# Fitting a nanobody to an ABM domain, edit by edit

A proline sits within a helix of the target, an ABM domain-containing protein from Terriglobales. Its nonpolar ring lies between a glutamate and a second proline in the following loop, with valines from this helix and another nearby. Which side chains suit such a surface?

Target sequence: MFVLHVELKVKTGLQQALENTYREVFVPAISPQPGFQSANLLRPVEDGADYRLTLVFDNQSLQQAWVATDVHQQVWPQVESQCVGFSAIGYNTV

Starting nanobody (VHH) sequence: QVQLVESGGGLVQAGGSLRLSCAASGSISKFKMTGWYRQAPGKQRELVAAIFSFGTIIYADSVKGRFTLSRDNAKNTVYLQMNSLKPEDTAVYYCNVYDKEPYWGQGTQVTVSS

All structures and binding effects here come from computation, and none has been measured. Numbering runs sequentially along each chain, without an antibody scheme, which makes the helical proline P28. Edits are always in the binder, and each variant is compared with its parent, the best design up to that point.

## F52W

The binder's F52, in CDR2, rests against the target's V25 and A29. What happens when its ring grows into tryptophan?

The edit is predicted to be deleterious. The variant cannot be placed reliably on the target, perhaps because the larger ring is a poor fit beside these small side chains.

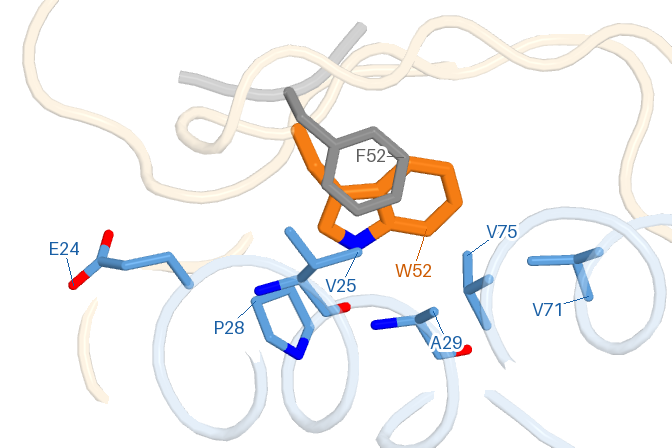
F52W laid onto the parent's pose near V25, A29 and V75, with the old side chain gray, the new one orange and target residues blue. In every panel, a dashed line is a polar contact in that particular model; a bond that most other predictions lack is treated as absent in the text.

## K32L and F54Y

K32 in CDR1 lies against the target's E24 and P28 and forms a salt bridge with E24, which F54 in CDR2 also touches. How do leucine and tyrosine compare?

The pair is predicted to be neutral, so the parent stays. L32 keeps P28 but loses E24, while Y54 contacts V25. Either the salt bridge contributes little here or the two edits offset each other.

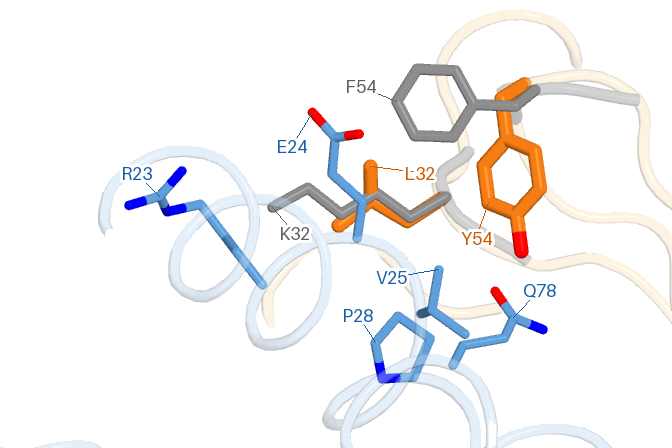
K32L and F54Y near the target's E24, V25 and P28.

## M33Y and N96S

M33 in CDR1 leans on the target's P28, and N96 in CDR3 only grazes P32. What do an aromatic ring and a smaller polar residue bring?

Together they are predicted to be beneficial, and this variant becomes the parent. Y33 spans P28 and P32, while S96 makes no lasting contact. Elsewhere, F52 reaches the target's V71 and F54 reaches Q74 and V75, but the K32–E24 packing, the L47–V71 contact and a hydrogen bond from Y37 to the target's Q33 disappear. Aromatic rings often sit well against proline, though neither edit can be credited alone.

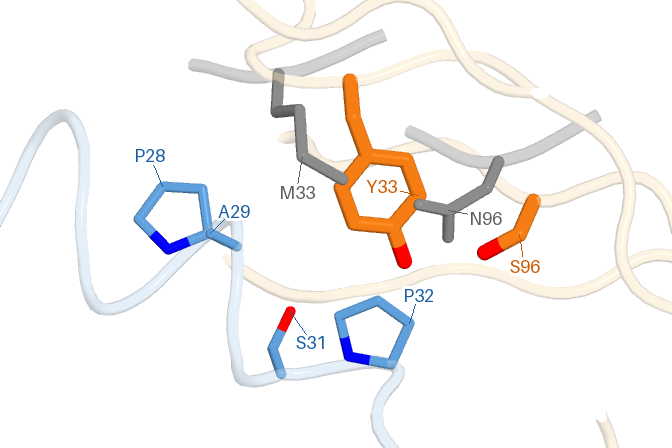
M33Y and N96S with the target's P28, S31 and P32.

## Y33L

The binder's Y33 now covers both P28 and P32 of the target. How does a smaller, branched leucine fare?

Leucine is predicted to be beneficial and is carried forward. It touches only P28, but K32 again lies against E24, F52 returns to V25, and Y59 regains its backbone hydrogen bond to the target's Q74. F52 gives up A29 and V71, and F54 leaves Q74. A compact side chain may let the neighboring residues settle better.

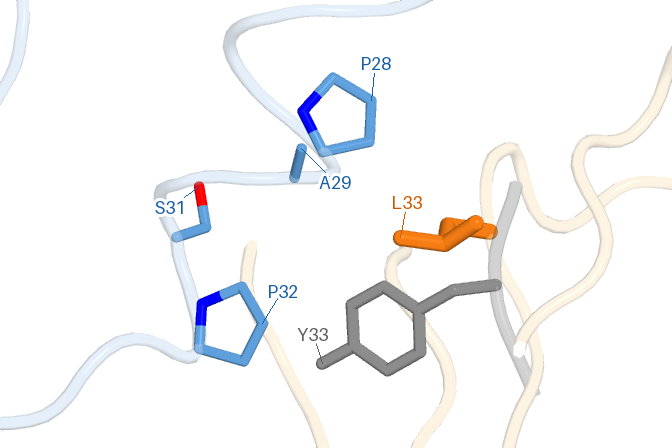
Y33L beside the target's P28, A29 and P32.

## K32R

The binder's K32 contacts the target's P28 and pairs with E24. What follows if arginine supplies the positive charge?

The predicted effect is deleterious, and lysine stays. R32 keeps those interactions and adds a hydrogen bond to the backbone of the target's R23, so the contacts do not explain the result.

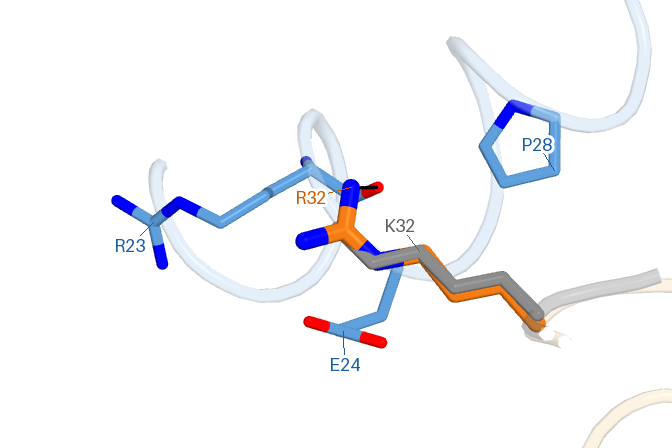
K32R with the target's R23, E24 and P28.

## L33P and Y98F

L33 touches the target's P28, and Y98 in CDR3 lies across V27, P28 and S31. What comes of placing proline at the first position and removing the hydroxyl at the second?

This combination is predicted to be strongly deleterious, and no dependable binding arrangement emerges. Proline may distort the backbone at the end of CDR1, or the hydroxyl may matter; the variant cannot separate the two.

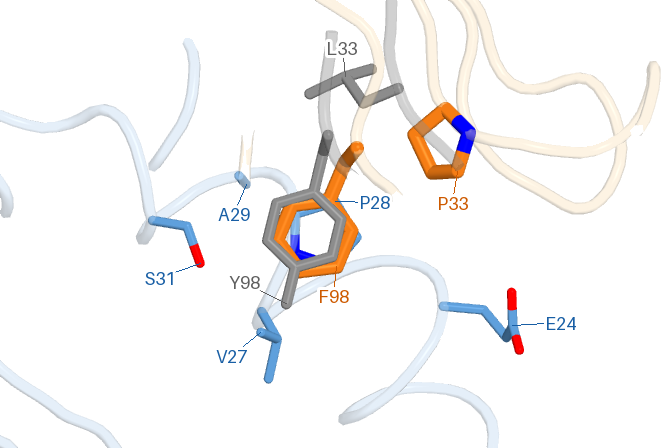
L33P and Y98F near the target's V27, P28 and S31.

## F54A and Y59K

In CDR2, F54 rests on the target's V25, and Y59 makes a backbone hydrogen bond to Q74. What is the effect of exchanging these aromatics for alanine and lysine?

The exchange is predicted to be beneficial, and both edits pass into the parent. A54 has no persistent contact, while K59 retains the backbone bond. The ring at 54 appears dispensable. Lysine might suit the acidic character of the site, but no new contact accounts for the gain.

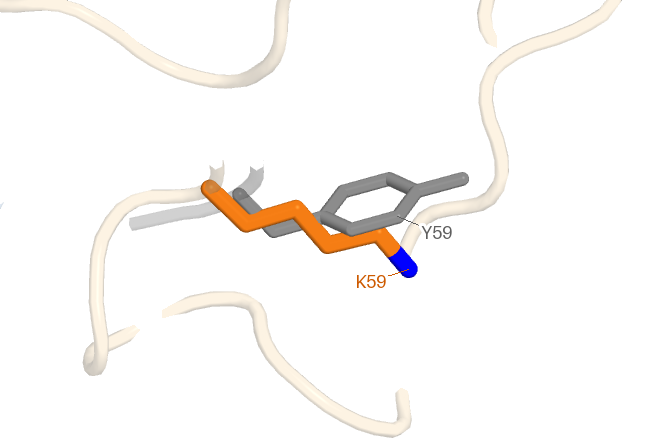
Y59K, with no target residue close enough to be drawn.

## S53F and Y98H

S53 in CDR2 just brushes the target's E24, while Y98 covers V27, P28 and S31. How do phenylalanine and histidine perform in their places?

The prediction is strongly deleterious, with the binder's position left uncertain. Smaller, more polar histidine may cover the nonpolar patch poorly, and phenylalanine may crowd CDR2. Either could be responsible.

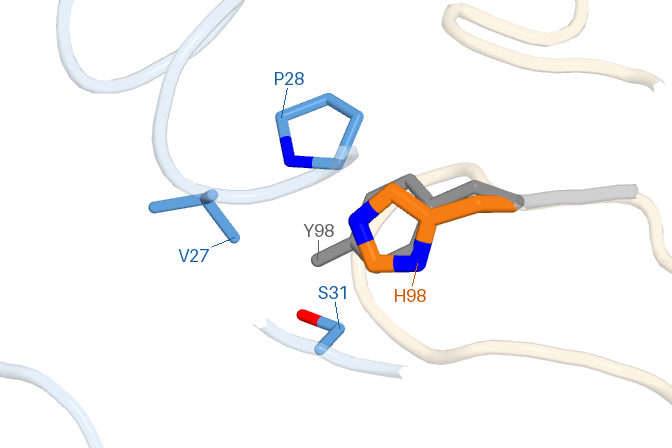
Y98H beside the target's V27, P28 and S31.

## F52M and I57V

F52 sits against the target's V25, and I57, also in CDR2, makes only glancing contact with Q74. What changes with a flexible methionine and a shorter valine?

These edits are predicted to be strongly deleterious, although both residues keep the same partners. The contacts therefore offer no explanation. A flat, rigid ring may fill the space at 52 better than methionine, but I57V could contribute too.

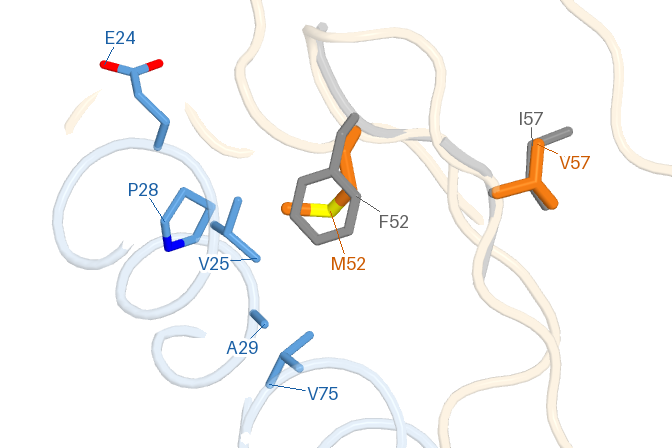
F52M and I57V with the target's V25, A29 and V75.

## L33Y and K59L

L33 contacts the target's P28, and K59 bonds through the backbone to Q74. How does the binder respond to tyrosine returning at 33, with leucine at 59?

The response is predicted to be strongly deleterious, and the model finds no convincing placement. Tyrosine has already fared worse than leucine at 33 in an earlier parent, and losing the charge at 59 may add to the cost.

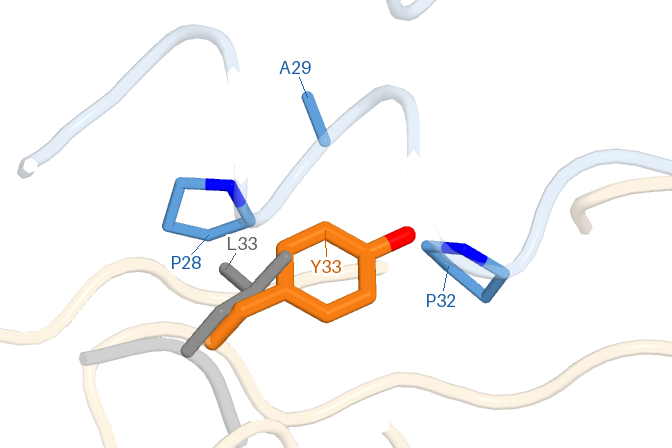
L33Y near the target's P28, A29 and P32.

## F52Y and Y98D

The binder's F52 touches the target's V25, and Y98 lies over V27, P28 and S31. What results from adding a hydroxyl to one ring and replacing the other with aspartate?

A strongly deleterious effect is predicted, and the binder adopts a different pose. Y52 now meets the target's P34 and T69, while D98 touches L62 and hydrogen-bonds to N59. A small charged residue probably suits the original patch poorly, though F52Y may share the blame.

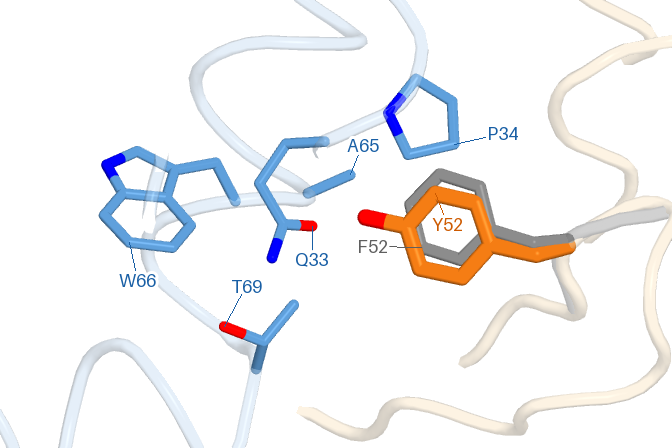
F52Y near the target's P34 and T69, with the parent laid onto the variant's pose.

## K32R and K59P

K32 engages the target's E24 and P28, and K59 holds the backbone bond to Q74. What do arginine and proline do here?

They are predicted to be strongly deleterious, leaving no trustworthy model of the complex. Arginine alone was unfavorable earlier. Proline lacks an amide hydrogen and restricts the backbone, so it may also disturb the link to Q74.

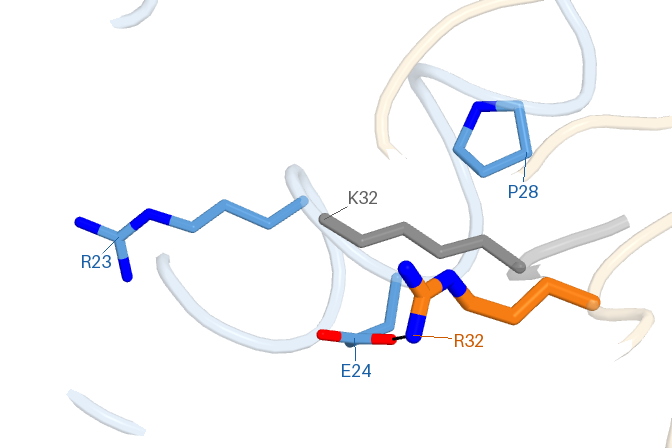
K32R near the target's R23, E24 and P28.

## F52M and Y98I

F52 contacts the target's V25, and Y98 contacts V27, P28 and S31. How do nonaromatic, hydrophobic side chains compare?

Here the predicted outcome is strongly deleterious. The binder shifts, bringing M52 to the target's P34 and I98 to L62. Since M52 stayed on V25 when Y98 was present, the tyrosine may help fix the binder's orientation.

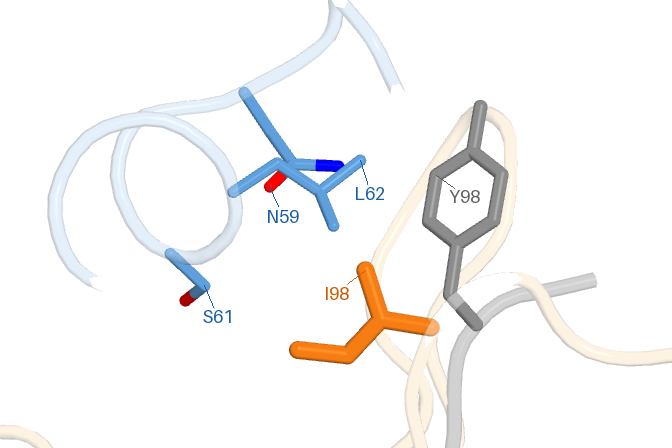
Y98I near the target's N59, S61 and L62, with the parent laid onto the variant's pose.

## S53K

The binder's S53 makes only fleeting contact with the target's E24. What difference does a long, positively charged lysine make?

S53K is predicted to be beneficial and joins the parent. K53 forms no stable contact with the target. Longer-range attraction to E24 is plausible, but the structure shows no salt bridge to support it.

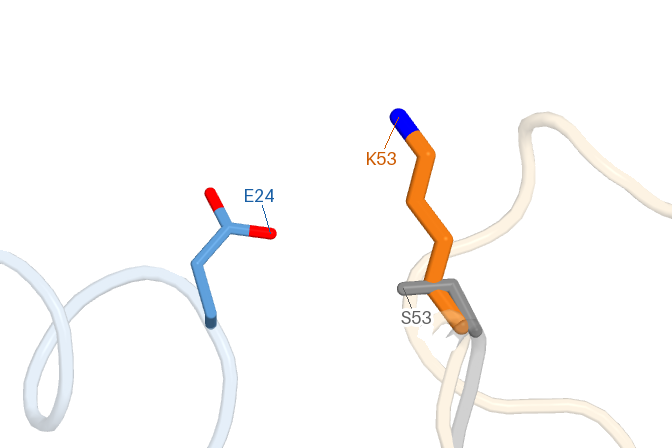
S53K with the target's E24.

## L33Y and K59R

L33 rests on the target's P28, and K59 keeps its backbone bond to Q74. How does tyrosine at 33 fare when arginine preserves the charge at 59?

This pair is predicted to be strongly deleterious, with no reliable docking arrangement. Tyrosine is the edit shared with the K59L variant, which suggests its bulk suits these later parents poorly. The edits at 59 remain untested on their own.

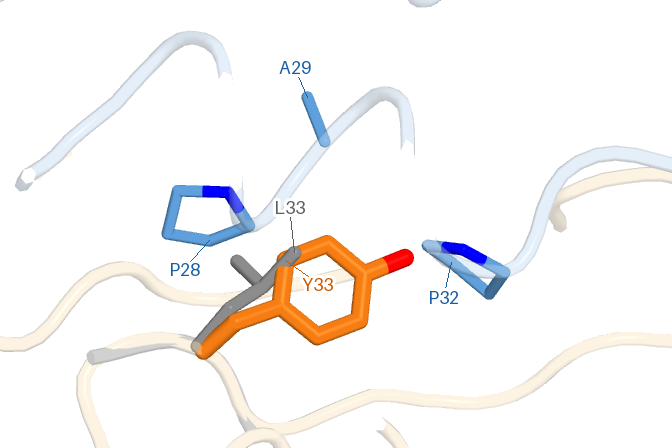
L33Y with the target's P28, A29 and P32.

## K32A and I58V

In this parent, K32 touches the target's E24 and P28, forms the salt bridge and hydrogen-bonds to the R23 backbone. I58 in CDR2 lies against Q74. What happens when both are shortened?

Shortening them is predicted to be strongly deleterious. A32 retains only P28, while V58 touches Q74 and V71. The lost interactions at 32 are a likely cause, although leucine also lacked the salt bridge in a neutral variant, so side-chain size or I58V may matter too.

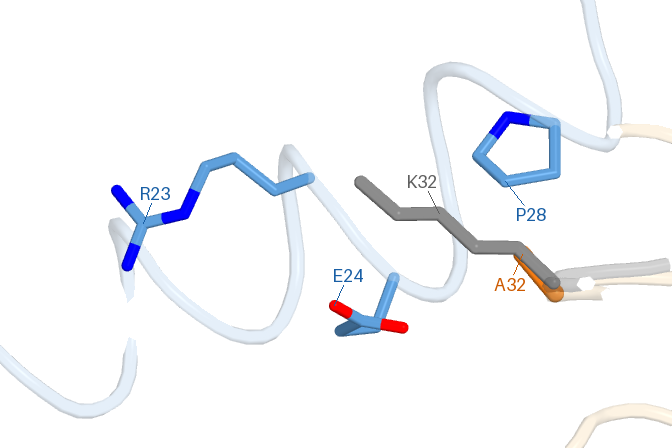
K32A beside the target's R23, E24 and P28.

## The resulting design

The best design is the S53K variant, which carries M33L, S53K, F54A, Y59K and N96S. It is predicted to bind far better than the starting nanobody, and its interface is modelled with confidence.

Final sequence: QVQLVESGGGLVQAGGSLRLSCAASGSISKFKLTGWYRQAPGKQRELVAAIFKAGTIIKADSVKGRFTLSRDNAKNTVYLQMNSLKPEDTAVYYCSVYDKEPYWGQGTQVTVSS

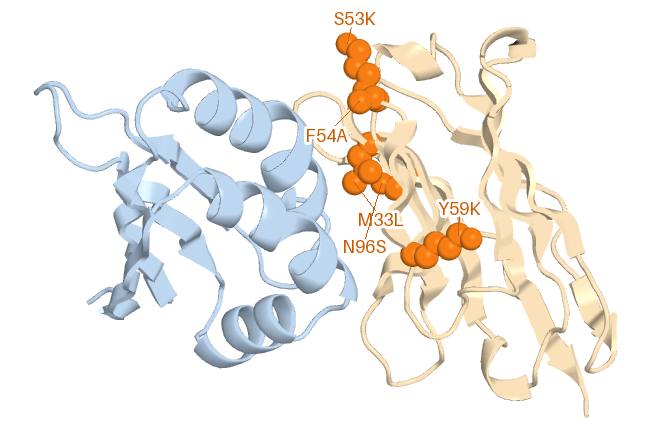
The final complex, with the target pale blue, the binder pale orange and side chains that differ from the start as orange spheres.

## What this target wants

The predictions favor nonpolar cover around the target's P28: a compact leucine at binder position 33, and tyrosine at 98 across V27, P28 and S31. Every replacement of Y98 fares much worse, though always alongside another edit. Phenylalanine is favored at 52, against the target's V25 and V75, and lysine at 32, where it reaches E24 and the R23 backbone.

Unedited binder residues complete the modelled interface. Y37, P102 and W104 surround the target's P32, Q44 meets P34, and L47 touches V71. D61 makes a backbone hydrogen bond to the target's D70 despite their like charges. I58 and the backbone at 59 hold the target's Q74, and at the margins the predictions favor lysine at 53 and the pairing of A54 with K59.

The clearest choices to avoid are tryptophan at 52, arginine at 32 and tyrosine in place of leucine at 33. Paired edits also argue against proline at 33 or 59, methionine at 52 and alanine at 32. Throughout, the predictions favor side chains that fit the available space, and an added contact does not by itself signal a better design.